# Side-chain chemistry at a nanobody interface with a DUF59 protein

A surface made of β-strands asks a binder to cover exposed hydrophobic side chains while accommodating the backbone groups and charges beside them. The site considered here, on a DUF59 domain-containing protein from Thermoprotei, mixes aliphatic residues and a tyrosine with lysines and acidic residues. The binder is a nanobody of 123 residues.

Target sequence: MASLINEAIELYNRFRAPEAKAKLVKIERDKVYVLFEGTFCETCGINDWVEDFKYVLEDLNAKAELEGILEPADGSEHVRIGIFKIKS

Starting nanobody: QVQLVESGGGLVQAGGSLRLSCAASESLSSFNTVGWFRQAPGPEREFVATINIELNFVYYRNSVKGRFTISRDNAKNTVYLQMNNMKPEDTAVYYCAATRRDGIRNEGEFDYWGQGTQVTVSS

This is the structural model for those sequences.
């Protein structure tokens, strides 16, 4: 699991930076928390940038579902956490 | 023994505001996630808003986003739900819920529940 997720993050960052950048927060069982940083809040479409990580996982032959997109409690617009459930 | 006590429910006119409080009997840091669910007559209990305590990140049901705000005060072991621009469809019993497990929005992920507080929005 962890090596797959690290590869997905590397691919995401290769092709989405500087607009969006992904960082692993944690893996808990079949759920993966990924932090996304970028300028995407300025132009709308923030959910699309987070959802793109699901498609990167699919390109690596992993089935995943986006469970939710968490927002900072302080209202910052430059970060989100995507929660991805990895299916077997 | 974990206790969650809701307060602040009542009757409000459409377009009005109401603030719910959930006081926990122990430190909020002992939980992974704390949040609010609601149950109207007939429908199942539905997710409203949750806060991940360690990360300080929040998640909202789409129909309340922009109108409701979840927040917390660690010193008081209390989680709040500020409800603005309320609508008749917000009428429900609101429950505070908490979990030490990885919970986001599904009621089965939450192990500790309050007694509920009635919120009624008149048209």
């Amino acid at each position: 699991m962890a090596s797959l997720i690290n590869e997905a993050i590397e691919l995401y960052n290769r092709f989405r930076a500087p607009e969006a950048k992904a960082k692993l927060v944690k893996i808990e069982r079949d759920k993966v928390y990924v932090l996304f940083e970028g300028t995407f809040c300025e132009t709308c479409g923030i959910n699309d940038w987070v959802e793109d990580f699901k498609y990167v996982l699919e390109d690596l032959n992993a089935k995943a579902e986006l469970e939710g997109i968490l927002e900072p409690a302080d209202g910052s617009e430059h970060v989100r956490i995507g929660i991805f459930k990895i299916k077997s | 023994q974990v206790q969650l006590v809701e307060s602040g429910g009542g009757l409000v006119q459409a377009g009005g505001s109401l603030r719910l409080s959930c006081a926990a009997s122990e430190s909020l840091s002992s939980f992974n996630t704390v949040g609010w669910f609601r149950q109207a007559p007939g429908p199942e209990r539905e997710f409203v808003a949750t806060i991940n305590i360690e990360l300080n990140f929040v998640y909202y049901r789409n129909s309340v986003k922009g109108r409701f705000t979840i927040s917390r005060d660690n010193a008081k072991n209390t989680v709040y739900l500020q409800m603005n621009n309320m609508k008749p469809e917000d009428t429900a019993v609101y429950y505070c819920a908490a979990t030490r497990r990885d919970g986001i929005r599904n009621e089965g992920e939450f192990d500790y529940w309050g007694q509920g507080t009635q919120v009624t929005v008149s048209s």

All structures and changes in binding come from a model's predictions, and none is measured. Numbering runs sequentially along each chain, without an antibody scheme, and "position" always refers to the nanobody. Each mutant is made from the best design so far and compared with it.

## CDR2 and the target strand around E71

In the starting design, the backbones of nanobody N56 and V58 form hydrogen bonds with those of target A73 and E71, respectively. Between them, nanobody F57 lies against target L70, E71, P72, V79, R80 and I81.

The first mutant combines N to E at position 52 with F to I at position 57, and is a far poorer predicted binder. The model cannot place it reliably on the target. N52 has no steady target contact, so the lost aromatic ring is the more obvious suspect, but the pair does not separate the two effects.

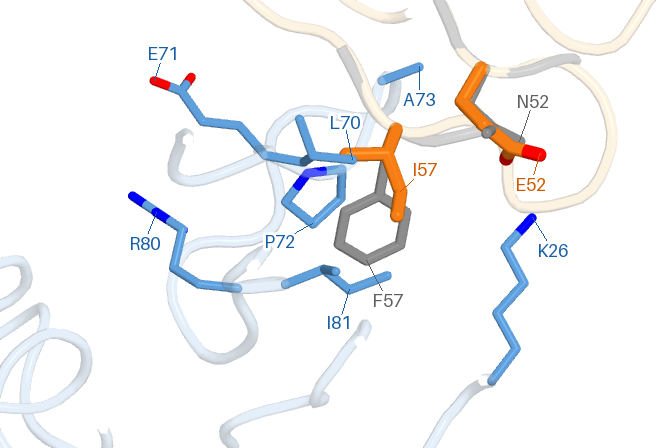
Replacements at positions 52 and 57, laid onto the earlier pose near target K26, L70, P72 and I81, with old side chains gray, new ones orange and target residues blue. These views use one predicted model apiece and draw its polar contacts as dashes; the text goes by what most predictions agree on, which may be fewer bonds.

With V to R at position 58 and D to H at position 102, predicted affinity is much lower, and the pose is uncertain. The original valine rests against target E71 and A73, while the aspartate, in CDR3, hydrogen-bonds to target Y33 and sits near the like charge of target E28. Either replacement could be responsible.

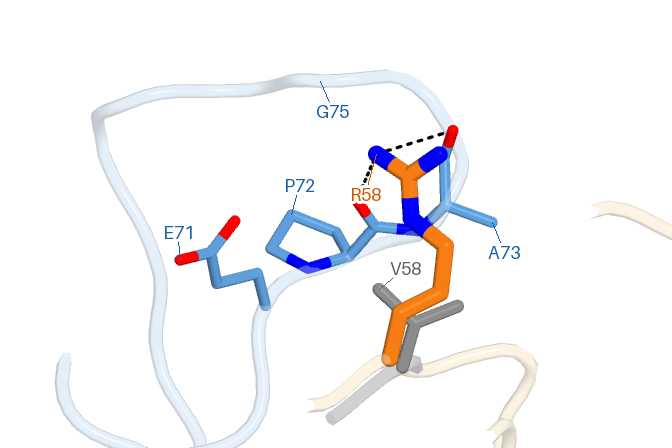
V to R at position 58, beside target E71, P72 and A73.

F to V at position 57, made alone, scores far below the starting design. No dependable complex emerges. Valine is hydrophobic but short and branched, and probably cannot span the patch that the phenyl ring covers.

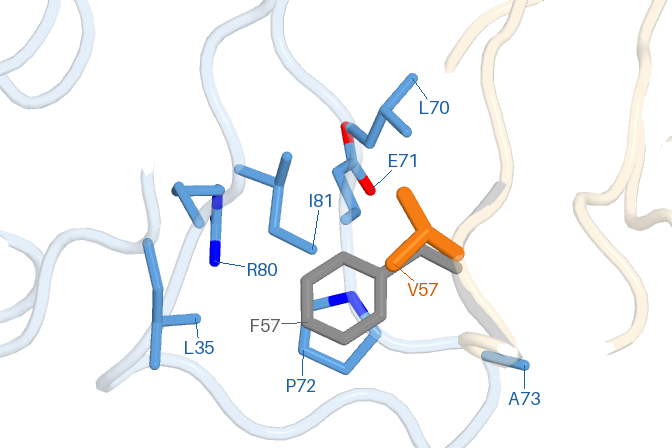
F to V at position 57, laid onto the earlier pose near target L35, L70, P72 and I81.

Replacing N with P at position 56 gives a much poorer predicted binder, with no settled pose. Proline lacks an amide hydrogen and restricts backbone angles, either of which could disturb the pairing with target A73.

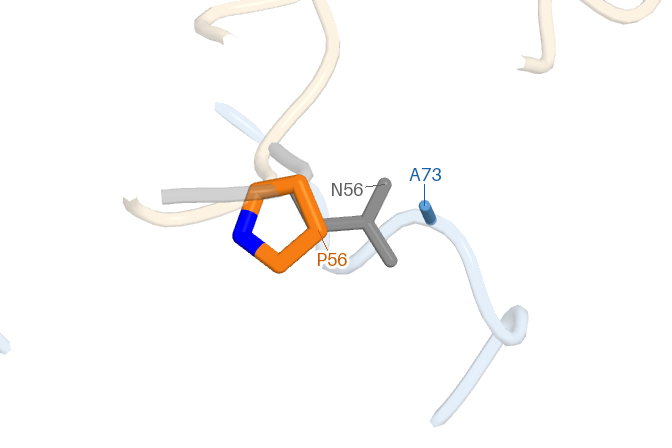
N to P at position 56, next to target A73.

N to I at position 56, together with V to I at position 58, lowers predicted affinity sharply. Both residues that pair with the target backbone are changed, and the model finds no convincing arrangement. Isoleucine can still make backbone hydrogen bonds, so side-chain bulk or shape may be the difficulty at one or both positions.

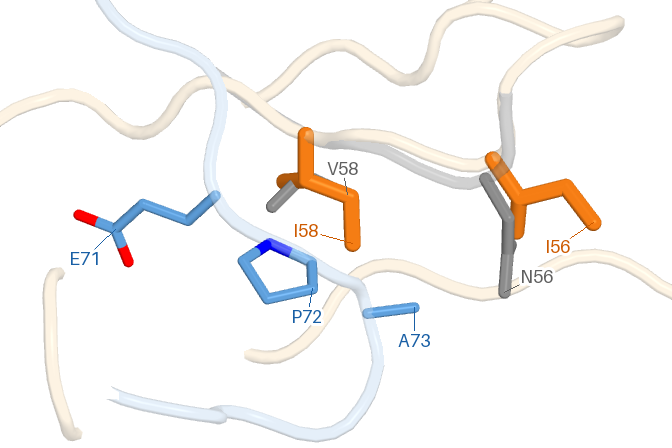
Isoleucine replacements at positions 56 and 58, alongside target E71, P72 and A73.

## The CDR loops and the face of the sheet

F to Y at position 110, in CDR3, leaves predicted affinity about the same. Neither ring makes steady contact with the target, so the added hydroxyl appears to matter little. The phenylalanine stays.

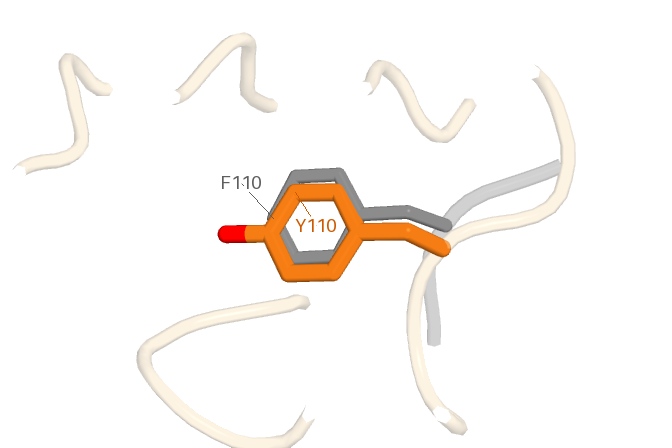
F to Y at position 110, with no target residue close enough to be drawn.

The mutant with F to W at position 57 scores far below the starting design. Tryptophan keeps the phenylalanine's contacts and also reaches target L35, while nanobody D102 comes against target E28. The contacts do not clearly explain the loss. Taken with the valine result, it suggests that this patch needs a particular size and shape of side chain.

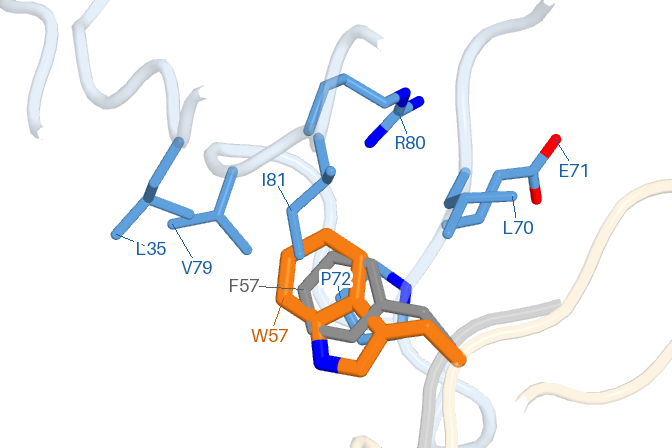
F to W at position 57, among target L35, L70, P72, V79 and I81.

Combining N to R at position 52 with D to N at position 102 yields a far poorer predicted binder. Asparagine removes the charge near target E28 and could in principle still hydrogen-bond to target Y33, but arginine adds bulk and positive charge in CDR2. The pose is too uncertain to show which change matters.

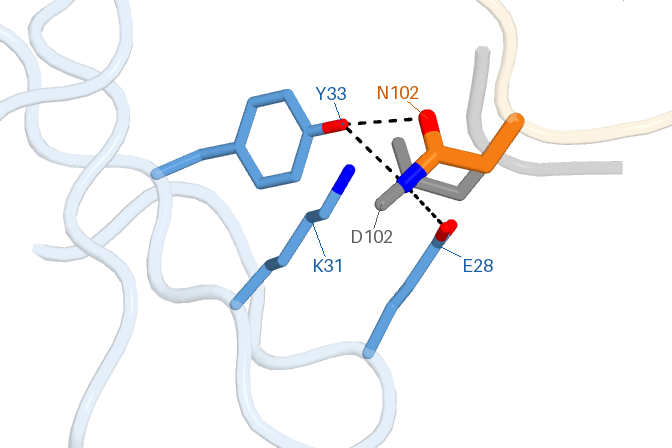
D to N at position 102, near target E28, K31 and Y33.

T to W at position 33, in CDR1, scores above the starting design. The threonine has no steady target contact, whereas the tryptophan reaches target L70 and I83, and covering this hydrophobic surface plausibly accounts for the gain. Elsewhere, nanobody E54 gains a salt bridge to target K26, and nanobody E109 loses its bridge to target K31. This mutant becomes the best design so far.

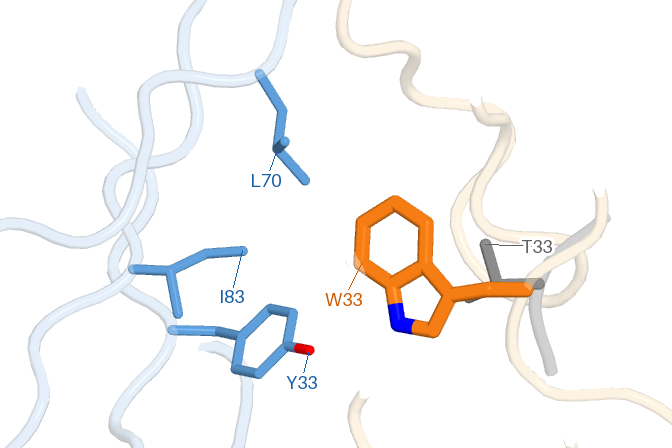
T to W at position 33, facing target Y33, L70 and I83.

## Around target K26 and the hydrophobic patch

Predicted affinity is lower with N to D at position 52. In the best design so far, the asparagine only grazes target K26 and Y33. Aspartate forms a salt bridge with that lysine, but nanobody W33 loses contact with target I83. The new ion pair may not repay the lost packing or the cost of partly shielding a charge from water.

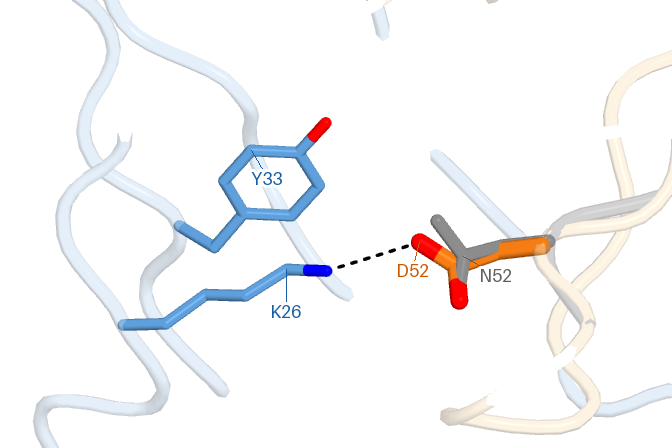
N to D at position 52, near target K26 and Y33.

F to R at position 57 and I to L at position 104 together make a much poorer predicted binder, which the model cannot dock with confidence. The isoleucine's contact is with target I83. Arginine puts a charge on the largely nonpolar patch under F57, which now includes target L35. Given the earlier results at position 57, it is the likelier cause, although this mutant does not isolate it.

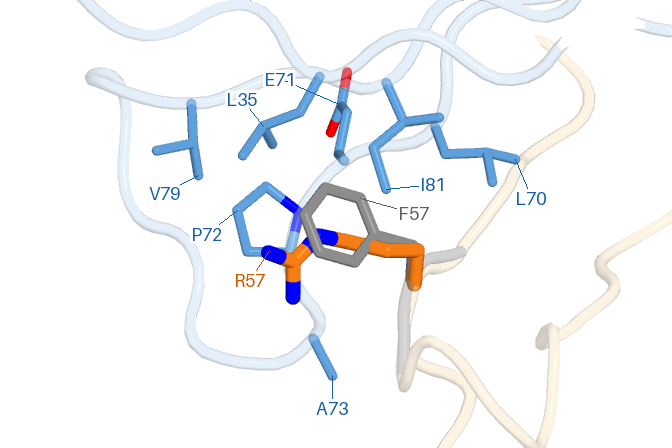
F to R at position 57, near target L35, L70, V79 and I81.

A mutant carrying E to W at position 54 and L to I at position 55 scores far below the best design so far. Tryptophan cannot keep the salt bridge to target K26, and isoleucine reshapes a side chain that rests on target V25 and Y33. With no reliable pose, the loss cannot be assigned to either.

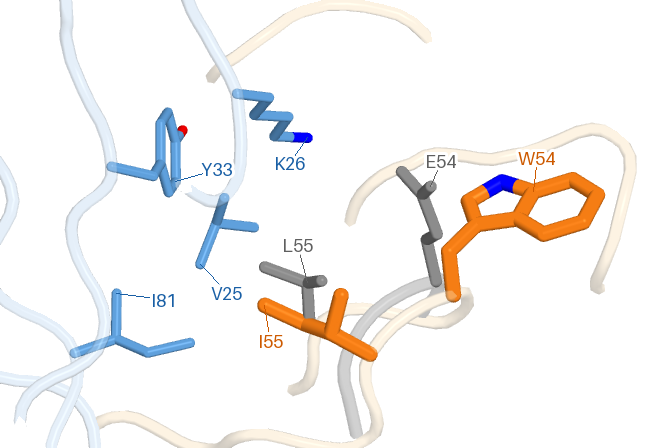
Replacements at positions 54 and 55, near target V25, K26 and Y33.

L to E at position 55, with V to A at position 58, gives a better predicted binder. Glutamate keeps the contact with target V25, exchanges target Y33 for I81, and forms a salt bridge to target K26. Its methylene groups and charged tip seem suited to this mixed surface. Alanine gives up the valine's packing against target E71 and A73 but preserves the backbone hydrogen bond to E71.

The surrounding interface also shifts. Nanobody N32 hydrogen-bonds to target E28, and nanobody Y60 and I104 meet target E71 and E67, respectively. Nanobody Y59 leaves target I69, and nanobody D102 moves away from the charge of target E28. Neither replacement can be credited alone, and both are carried forward.

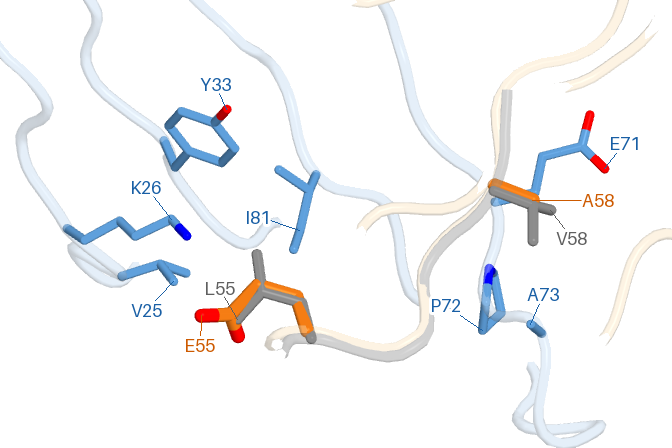
L to E at position 55 and V to A at position 58, with target V25, K26, E71, A73 and I81.

## CDR3 and the acidic rim

I to L at position 104, now made alone, raises predicted affinity and is retained. Isoleucine touches target E67 and I83, while leucine touches only E67. Nanobody D102 also returns toward target E28 and loses a backbone hydrogen bond to target K31. These contacts do not explain the improvement, though the result points further to arginine as the problem in the earlier pairing.

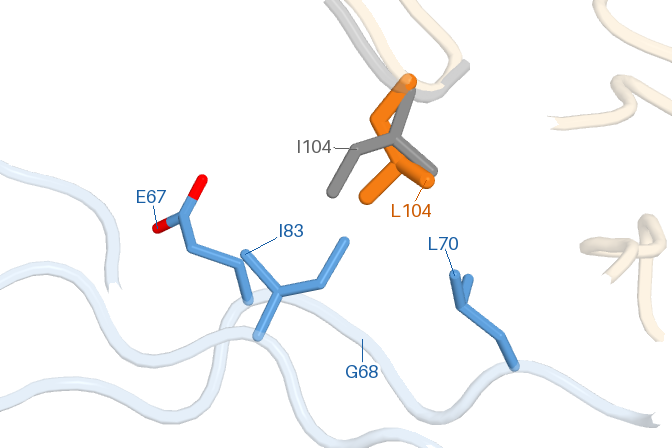
I to L at position 104, near target E67, L70 and I83.

With N to H at position 32 and D to P at position 102, the nanobody is a far poorer predicted binder. Histidine keeps the hydrogen bond to target E28 and adds packing against it. Proline removes a negative charge near target E28 and D30 but only brushes target E28 and R29, and nanobody W33 loses a contact with target Y33. A stiffened CDR3 or a displaced CDR1 could outweigh any relief of repulsion.

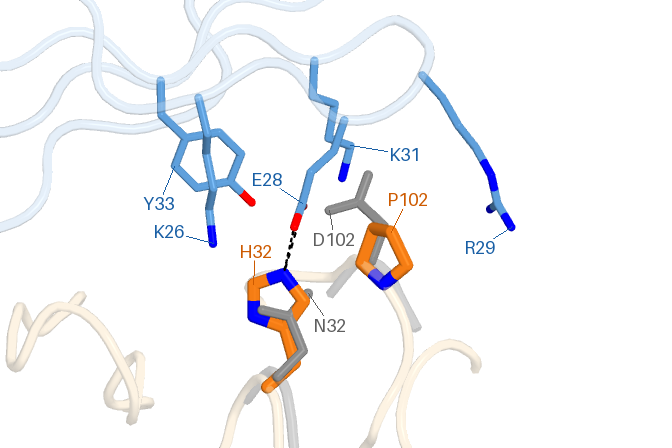
Replacements at positions 32 and 102, near target E28, R29, K31 and Y33.

E to N at position 109 scores about level with the best design so far and is not kept. By now the glutamate has only a glancing contact with target K31, and asparagine has no steady contact, consistent with a peripheral role. Nanobody D102 also moves away from target D30, without evident benefit.

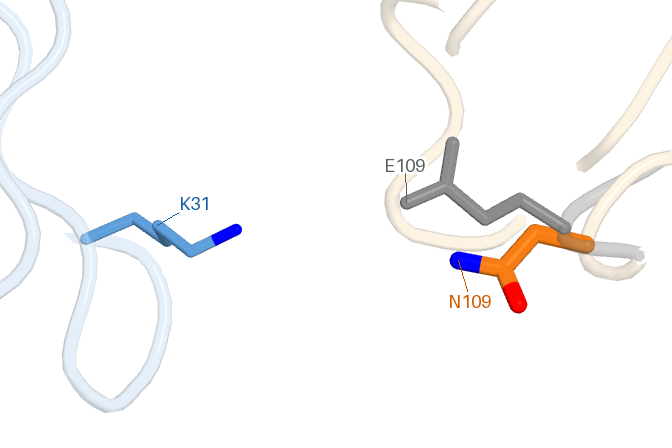
E to N at position 109, near target K31.

## The interface as a whole

The best design overall carries T to W at position 33, L to E at position 55, V to A at position 58 and I to L at position 104. Its predicted affinity is far higher than that of the starting nanobody, and its interface is modelled with confidence.

Final nanobody: QVQLVESGGGLVQAGGSLRLSCAASESLSSFNWVGWFRQAPGPEREFVATINIEENFAYYRNSVKGRFTISRDNAKNTVYLQMNNMKPEDTAVYYCAATRRDGLRNEGEFDYWGQGTQVTVSS

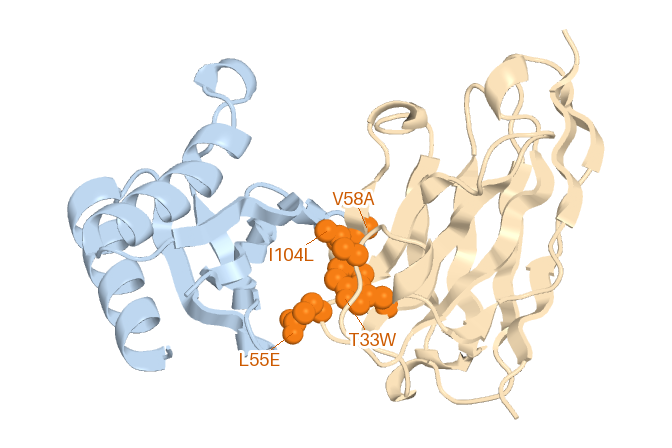
The final complex, with the target pale blue, the nanobody pale orange and side chains that differ from the start shown as orange spheres.

The predictions favor a hydrophobic center with phenylalanine at position 57, covering the patch around target L35, L70, V79 and I81, and tryptophan at position 33, against target Y33, L70 and I83. Positions 56 and 58 should preserve backbone pairing with target A73 and E71, as asparagine and alanine do.

Around this center, the favored design has glutamates at positions 54 and 55, although only the first bridges to target K26 in the final model, and the second lies against target V25 and I81. Nanobody N32 hydrogen-bonds to target E28, L104 and R105 engage target E67, and Y59 and Y60 line the same target strand.

The predictions argue against valine or tryptophan at position 57, proline at position 56 and aspartate at position 52. Larger residues at position 58 and replacements of nanobody D102 also fare poorly, but only as parts of pairs, so those cautions are less certain. The changes tried at positions 109 and 110 matter little. Overall, the model favors close shape matching and intact backbone pairing over simply adding contacts or salt bridges.